# Designing a nanobody against a Bacteriovorax glyoxalase

Target, glyoxalase from Bacteriovorax (possibly a single domain): MDTEVNAIPKGLRTVTPYIIVSDPKKALDFYEKALGAKIISKVEIQQGQIAHAEFKVGDSIIMMAGDDPGMHLSPQTGEYRSVSFMVYVPDVDAAAEKAMAAGMKMVKEVRDQFYGDRTGTFEDPFGHIWTLGTHIEDLTPDEIKERAQRVYS

Starting nanobody, numbered sequentially like the target: QVQLQESGGGLVQAGDSLRLSCTTSGSTFSDYAFGWFRQAPGEEREFGASIGRGGRTIYADSVKGRFTISRDNAKNTVYLQMNSLKAEDTAVYYCAATPAVPAPGFFVYDYWGQGTQVTVSS

Co-folded model of the target and the binder:
């Protein structure tokens, strides 16, 4: 008995990422292995082509589609990106090992950052950039500013 | 991993020009952003200039108009052309690099060279 429509669909956030990949079937398998993603939905059309998919990483849903040369194209590996994803996990060292074993390429080593996260940055085979991290130290904004000034001065 | 080697430093007169070079080894040069920093004796390290993988440049006010950063991907080399040199430009100059990827946090350089001395006399 569900007669009410939520303007923000249940289980989604106000901002929900949407990515394009060259091969959505391979990408879903990859993200399951690399990030522990769970497939939420997929819309298949002729010959099993995926027109739309949604997968969940932790508490967050990402929408995905394949290339459409007339409308949108997936990135190539090594191309510049102005957007990336930050994924908080309980143990970034274990998560990084799992991601690399599945085929992510490390582009910044896992290390402790002065602002209280332990992070590493990875490129996936579809050209998207992922930073995996574990929050390891609670800092006030003033403490972060002080540390940043020592790094930048 | 990337290794950086600066060259081109030396002793020059005020008003002269000098070009520093920074060569890379190890990783793909074209995927990196680069910066030049300098440190005079007893001073903190100071940002001078940076260049992104797409060629966008940023300069500190103290060198703007006099210094030009550039990159040659075919030669795996970053340059700092320093014109109208002043005694206050005397410092050790460092090349720095980081992968040019969007990652959250503060933009910092992961790799640094050993430095090259520039001395400007009057």
């Amino acid at each position: 008995m569900d007669t009410e429509v939520n303007a923000i669909p249940k289980g989604l956030r106000t901002v929900t990422p949407y990515i394009i990949v060259s091969d959505p079937k391979k990408a879903l398998d990859f993200y399951e292995k690399a990030l522990g993603a769970k497939i939420i939905s997929k819309v298949e059309i002729q010959q099993g082509q995926i027109a739309h998919a949604e997968f969940k990483v932790g508490d967050s849903i990402i929408m995905m589609a394949g290339d459409d040369p007339g409308m949108h194209l997936s990135p190539q590996t090594g191309e510049y990106r102005s957007v990336s994803f930050m994924v908080y996990v309980p143990d970034v060292d274990a998560a990084a090992e799992k991601a690399m074993a599945a085929g992510m390429k490390m582009v910044k080593e896992v290390r402790d950052q002065f602002y209280g996260d332990r992070t590493g940055t990875f490129e996936d085979p579809f050209g998207h950039i992922w930073t995996l991290g574990t929050h390891i130290e609670d800092l006030t904004p003033d403490e972060i500013k002080e540390r940043a000034q020592r790094v930048y001065s | 991993q990337v290794q950086l080697q600066e060259s081109g430093g030396g002793l020059v007169q005020a008003g002269d020009s000098l070009r520093l070079s920074c060569t890379t080894s190890g990783s793909t040069f074209s995927d990196y952003a680069f910066g030049w920093f300098r440190q005079a004796p007893g001073e903190e390290r100071e940002f001078g200039a940076s260049i992104g993988r797409g060629g966008r440049t940023i300069y500190a006010d103290s060198v703007k108009g006099r210094f030009t950063i550039s990159r040659d991907n075919a030669k795996n080399t970053v340059y700092l052309q320093m014109n109208s040199l002043k005694a206050e430009d005397t410092a050790v100059y460092y090349c720095a690099a980081t992968p040019a990827v969007p990652a959250p946090g503060f933009f910092v350089y992961d790799y640094w060279g050993q430095g090259t001395q520039v001395t400007v006399s009057s």

All structures and binding outcomes here come from computation, and none has been measured.

## 1. Positions 58 and 104

This variant has leucine in place of the nanobody's Ile58 (CDR2) and phenylalanine in place of Pro104 (CDR3). The starting design, our first reference, has no reliable pose from which to read contacts. Predicted binding is reduced. The variant's placement is also uncertain, leaving the cause unknown.

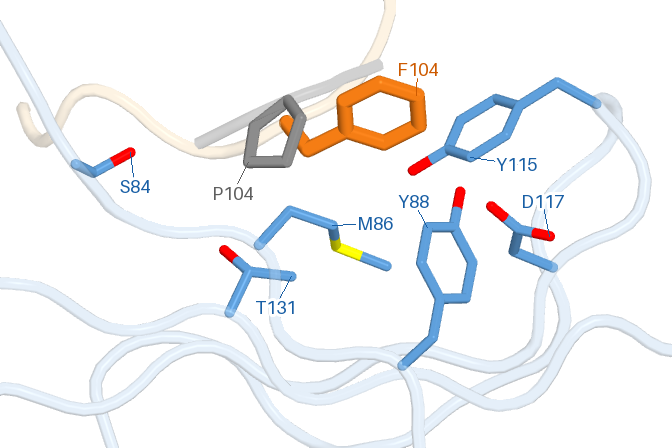
Phenylalanine (orange, new) in place of Pro104 (gray, old), with target residues in blue, including Met86, Tyr115 and Thr131. These views use one predicted model apiece and draw its polar contacts as dashes; only those that persist from model to model count as bonds in the text.

## 2. Positions 99 and 102

Tyrosines stand in place of CDR3's Pro99 and Pro102, whose partners are still unknown. The result is reduced predicted binding. No dependable pose emerges, though losing prolines may loosen the loop.

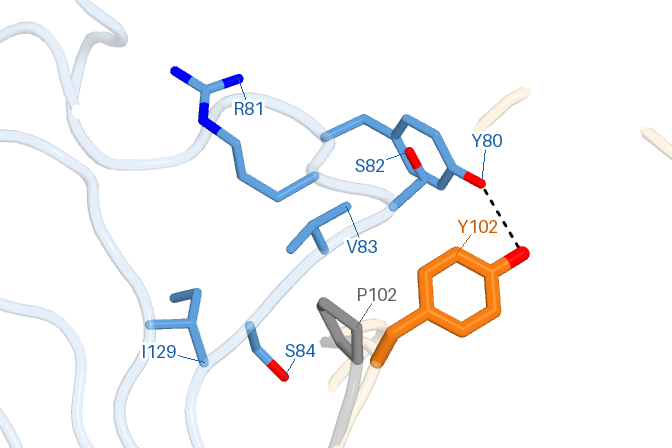
Tyrosine in place of Pro102, with target residues Tyr80 to Ser84.

## 3. Positions 53 and 104

Here phenylalanine is in place of Arg53 (CDR2) and glutamine in place of Pro104, neither with known contacts. Predicted binding is reduced, and the complex remains too uncertain to show why.

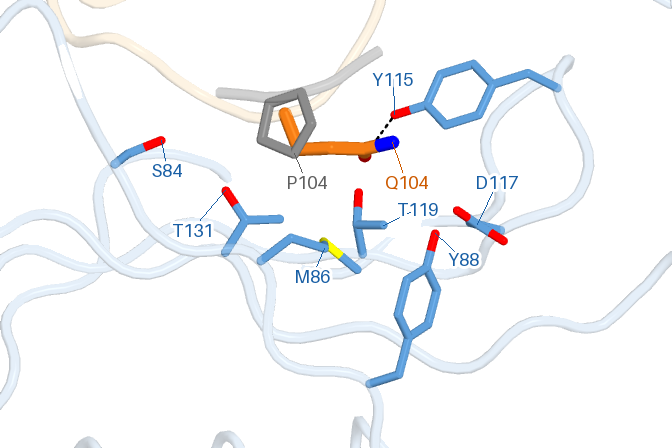
Glutamine in place of Pro104, with target Met86, Tyr115 and Thr131.

## 4. Positions 100 and 106

CDR3 takes valine in place of Ala100 and tyrosine in place of Phe106, both still without assignable contacts. Predicted binding is improved, and this variant becomes the reference.

A credible pose appears, with Val100 against target Tyr80 and Tyr106 against target Phe114, Tyr115 and Ile144. Tyrosine plausibly suits this aromatic, greasy patch, its hydroxyl tolerating an exposed edge, but either replacement could be responsible.

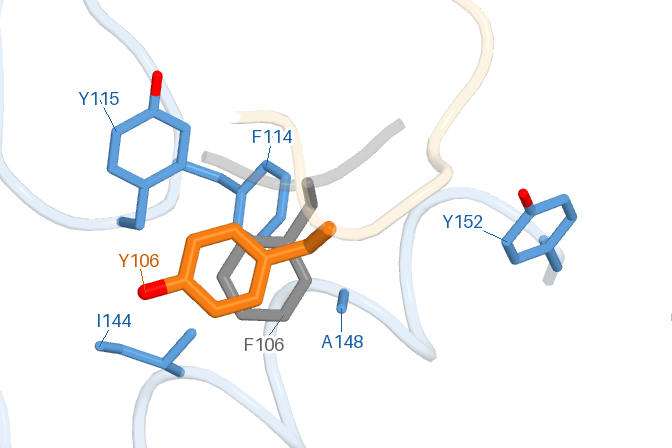
Tyrosine in place of Phe106, with target Phe114, Tyr115 and Ile144.

## 5. Positions 103 and 111

Leucine goes in place of Ala103 and arginine in place of Tyr111, both in CDR3. Ala103 grazes target Ser84, Lys108, Thr121 and Thr131, while Tyr111 rests on and hydrogen-bonds to target Glu109.

Predicted binding is sharply reduced, and the pose becomes unreliable. Leucine may overfill a small space, or arginine may be repelled by target Lys108 and Arg111.

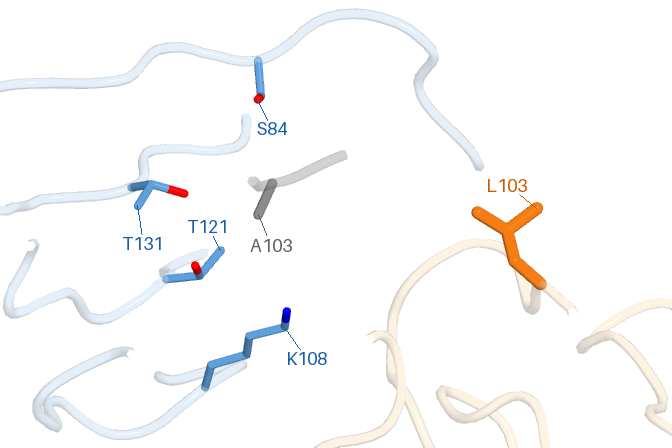
Leucine in place of Ala103, overlaid on the reference pose with target Ser84, Lys108, Thr121 and Thr131.

## 6. Positions 98 and 100

This variant puts isoleucine in place of CDR3's Thr98, which brushes target Lys108, and alanine in place of Val100, which leans on target Tyr80. With these, predicted binding is improved, giving a new reference that retains Tyr106.

Neither new residue holds a steady target contact. Elsewhere, the nanobody's Asp31 gains a salt bridge to target Lys105, Tyr32 a hydrogen bond to target Val107's backbone, and Val108 packing against target Tyr152. Meanwhile, its Val101 leaves target Val107 and Thr121, and Phe107 loses a backbone hydrogen bond to target Tyr152. The benefit seems indirect, perhaps a resettling of the loops.

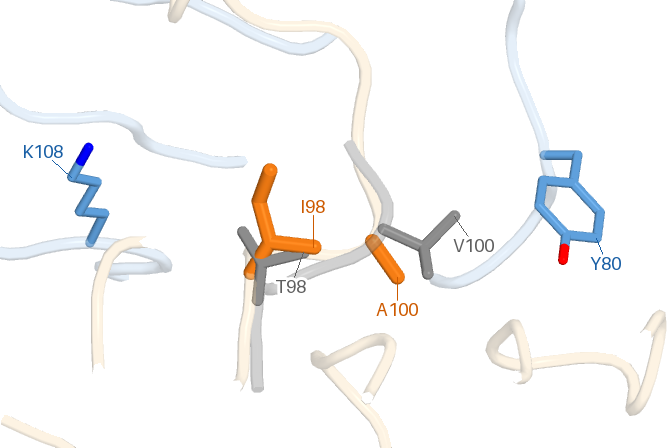
Alanine in place of Val100 and isoleucine in place of Thr98, with target Tyr80 and Lys108.

## 7. Positions 31 and 101

Asparagine is in place of Asp31 (CDR1), the partner of target Lys105, and glutamine in place of Val101 (CDR3), which touches target Ile129. Predicted binding is reduced.

Asn31 has no lasting contact. Gln101 still meets target Ile129 and adds hydrogen bonds to the backbone of target Glu79 and Arg81. These may not repay the lost charge pair, or the cost of stripping water from glutamine.

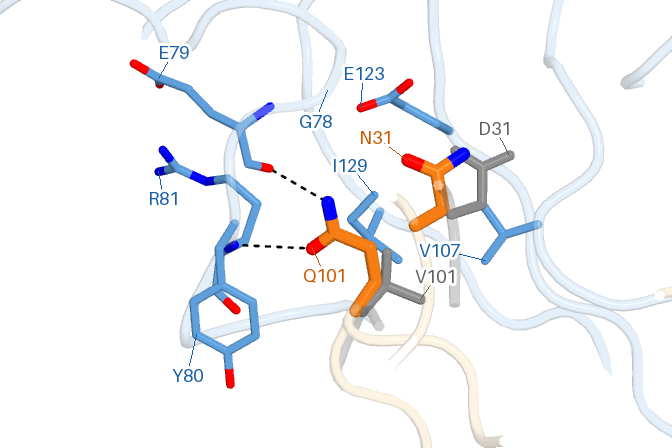
Glutamine in place of Val101 and asparagine in place of Asp31, with target Glu79, Arg81 and Ile129.

## 8. Positions 105 and 108

CDR3 receives tyrosines in place of Gly105 and Val108. The glycine skims target Phe114 and Tyr115; the valine nestles among target Phe114, Ala148, Val151 and Tyr152.

Predicted binding is greatly reduced, with no trustworthy pose. The rings may be too bulky, or the loop may need glycine's backbone freedom.

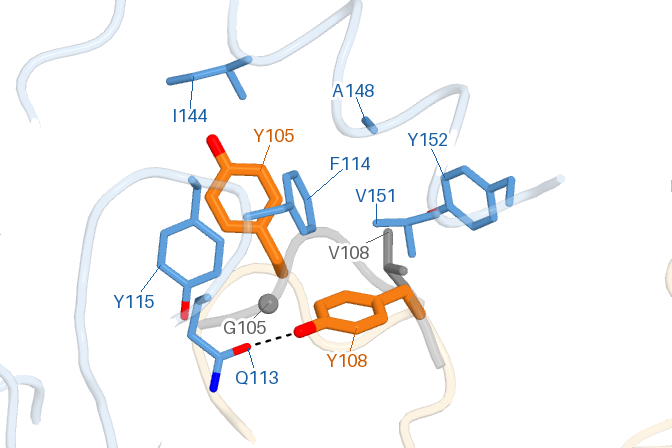
Tyrosines in place of Val108 and Gly105, with target Phe114, Tyr115, Val151 and Tyr152.

## 9. Positions 102 and 104

Alanines stand in place of Pro102 and Pro104. Pro102 lies along target Arg81, Ser82, Val83 and Ser84, and Pro104 against target Met86 and Thr131. Their backbones hydrogen-bond to target Ser84 and Tyr115, respectively. For this pair, predicted binding is reduced.

Ala102 keeps its hydrogen bond but packs only against target Ser82. Ala104 keeps its packing, while its hydrogen bond switches to target Thr131. The nanobody's Ala103 now packs against target Thr121, and its Val108 leaves target Ala148. The prolines probably supply both contact surface and stiffness.

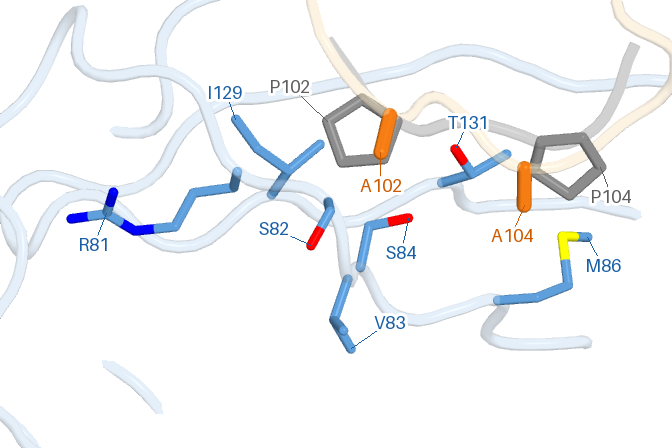
Alanines in place of Pro102 and Pro104, with target Arg81 to Ser84, Met86 and Thr131.

## 10. Positions 52 and 102

This variant carries tyrosine in place of Gly52 (CDR2), which just reaches target Tyr80, and methionine in place of Pro102, which lines target Arg81 to Ser84.

Predicted binding is much reduced, and no convincing pose remains. Tyrosine may crowd CDR2. Tyrosine, alanine and methionine at 102 have each accompanied losses, suggesting that proline's shape matters, though none is tested alone.

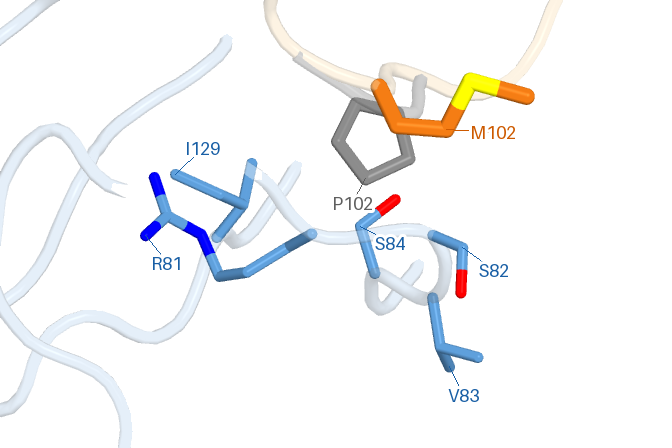
Methionine in place of Pro102, with target Arg81 to Ser84 and Ile129.

## 11. Positions 106 and 109

Leucine sits in place of Tyr106 and valine in place of Tyr109, both in CDR3. Tyr106 covers target Phe114, Tyr115 and Ile144, whereas Tyr109 only grazes target Val151 and Tyr152.

A large reduction in predicted binding follows, and the pose is uncertain. Leucine may match the aromatic patch poorly, or Tyr109 may brace the loop.

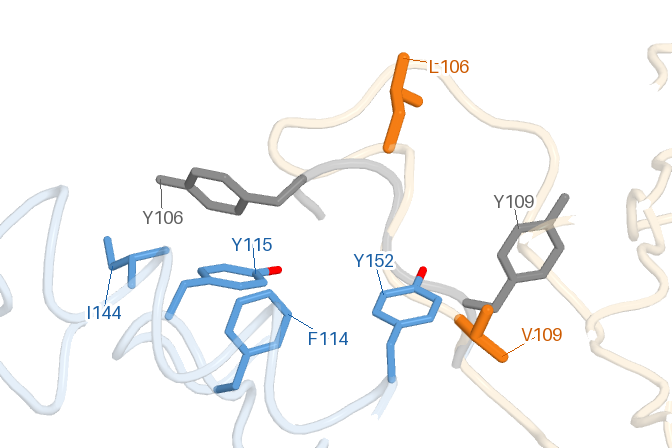
Leucine in place of Tyr106 and valine in place of Tyr109, overlaid on the reference pose with target Phe114, Tyr115, Ile144 and Tyr152.

## 12. Positions 101 and 108

Isoleucine goes in place of Val101, beside target Ile129, and glycine in place of Val108, amid target Phe114, Ala148, Val151 and Tyr152.

Predicted binding is strongly reduced, without a reliable pose. Glycine would leave that hydrophobic site empty. With the earlier tyrosine result, this suggests the site wants something valine-sized, although Ile101 could contribute.

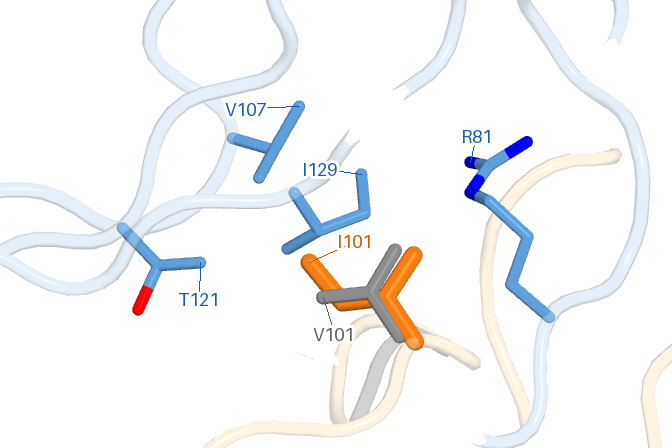
Isoleucine in place of Val101, with target Val107, Thr121 and Ile129.

## 13. Positions 110 and 111

CDR3 now has glutamate in place of Asp110 and histidine in place of Tyr111. Asp110 forms salt bridges with target Lys108 and Arg111, plus a backbone hydrogen bond to the latter. Tyr111 packs and hydrogen-bonds against target Glu109.

Here predicted binding is greatly reduced, and the placement is doubtful. Glutamate keeps the charge but may overshoot its partners, while histidine offers less surface than tyrosine.

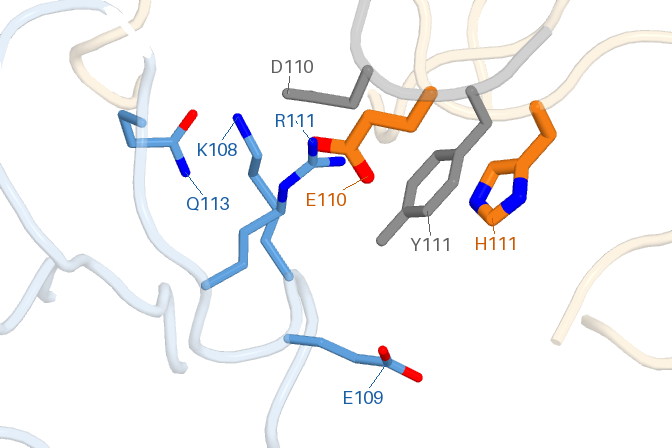
Glutamate in place of Asp110 and histidine in place of Tyr111, with target Lys108, Glu109 and Arg111.

## 14. Positions 32 and 99

Arginine is in place of Tyr32 (CDR1), which hydrogen-bonds to target Val107's backbone, and serine in place of Pro99, which rests against target Lys108.

Predicted binding is markedly reduced, leaving no dependable pose. Arginine may be unwelcome near target Lys105 and Lys108, and serine, like the earlier tyrosine, gives up proline's rigidity.

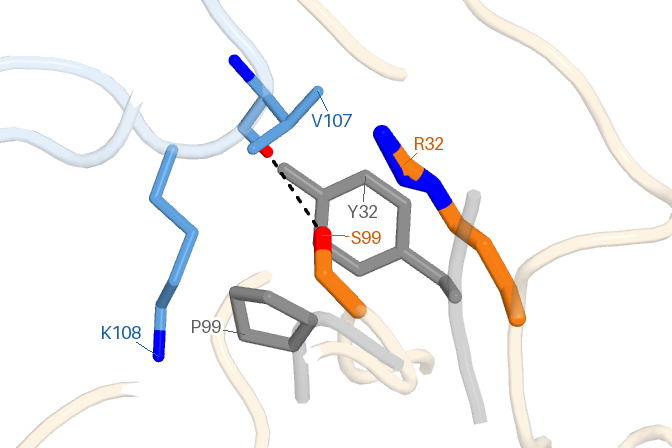
Serine in place of Pro99 and arginine in place of Tyr32, with target Val107 and Lys108.

## 15. Positions 104 and 106

Phenylalanines stand in place of Pro104, which meets target Met86 and Thr131, and Tyr106, which meets target Phe114, Tyr115 and Ile144.

The pair leaves predicted binding sharply reduced and the pose unresolved. Every variant lacking Pro104 has lost ground, perhaps through altered loop shape. Tyr106's hydroxyl may also matter, but its effect is not isolated.

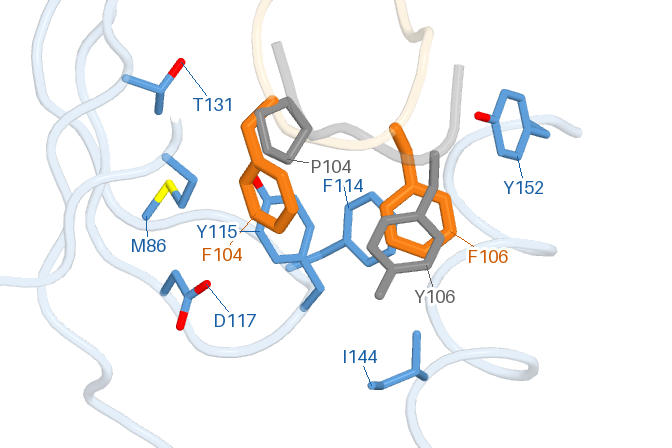
Phenylalanines in place of Pro104 and Tyr106, with target Met86, Phe114, Tyr115, Thr131 and Ile144.

## 16. Positions 27 and 107

This variant has phenylalanine in place of Ser27 (CDR1), which lacks steady target contacts, and glycine in place of Phe107 (CDR3), which brushes target Tyr152. Predicted binding is improved, and both replacements are kept.

Phe27 likewise makes no steady contact, Gly107 still brushes target Tyr152, and the nanobody's Tyr111 loses its hydrogen bond to target Glu109. The contacts do not explain the gain.

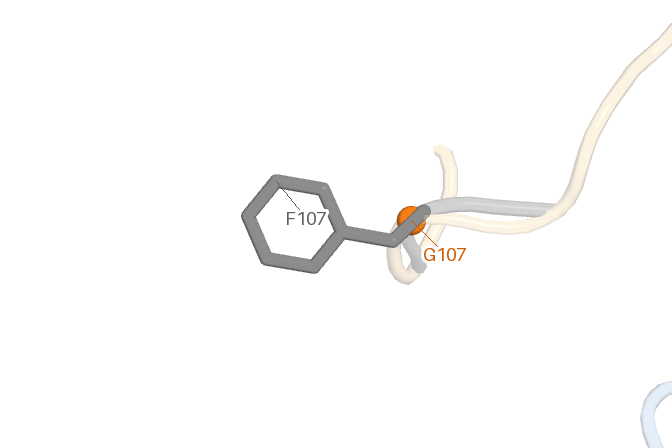
Glycine in place of Phe107, with no target residue near enough to draw.

## What the predictions favor

The best design carries Phe27, Ile98, Tyr106 and Gly107. Its predicted binding is greatly improved over the start, with moderate confidence in the interface.

Final nanobody: QVQLQESGGGLVQAGDSLRLSCTTSGFTFSDYAFGWFRQAPGEEREFGASIGRGGRTIYADSVKGRFTISRDNAKNTVYLQMNSLKAEDTAVYYCAAIPAVPAPGYGVYDYWGQGTQVTVSS

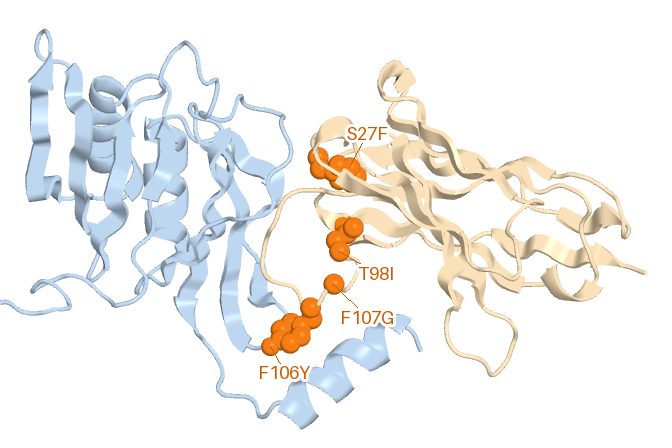
The final complex, with the target pale blue, the nanobody pale orange and side chains differing from the start as orange spheres.

Because replacements come in pairs, single-position preferences are inferences. The predictions favor a CDR3 with prolines at 99, 102 and 104, lying against target Lys108, Arg81 to Ser84, and Met86 and Thr131, respectively, with Val101 on target Ile129.

The target's hydrophobic patch appears to want tyrosine at nanobody position 106, against target Phe114, Tyr115 and Ile144, and a compact valine at 108, against target Phe114, Val151 and Tyr152. The nanobody's framework residues Phe37, Arg45 and Trp112 also pack against target Tyr152.

The target's basic residues favor aspartates: nanobody Asp31 for target Lys105, and Asp110 for target Lys108 and Arg111. The nanobody's Tyr111 packs against target Arg111, while its Tyr32 and Arg53 hydrogen-bond to the backbone of target Val107 and Gly78, respectively.

In the nanobody, the predictions argue against replacing those prolines or aspartates, adding bulk at 52, 103 or 105, resizing Val108, removing the rings at 106 or 109, and placing arginine at 32 or 111, near the target's positive charges.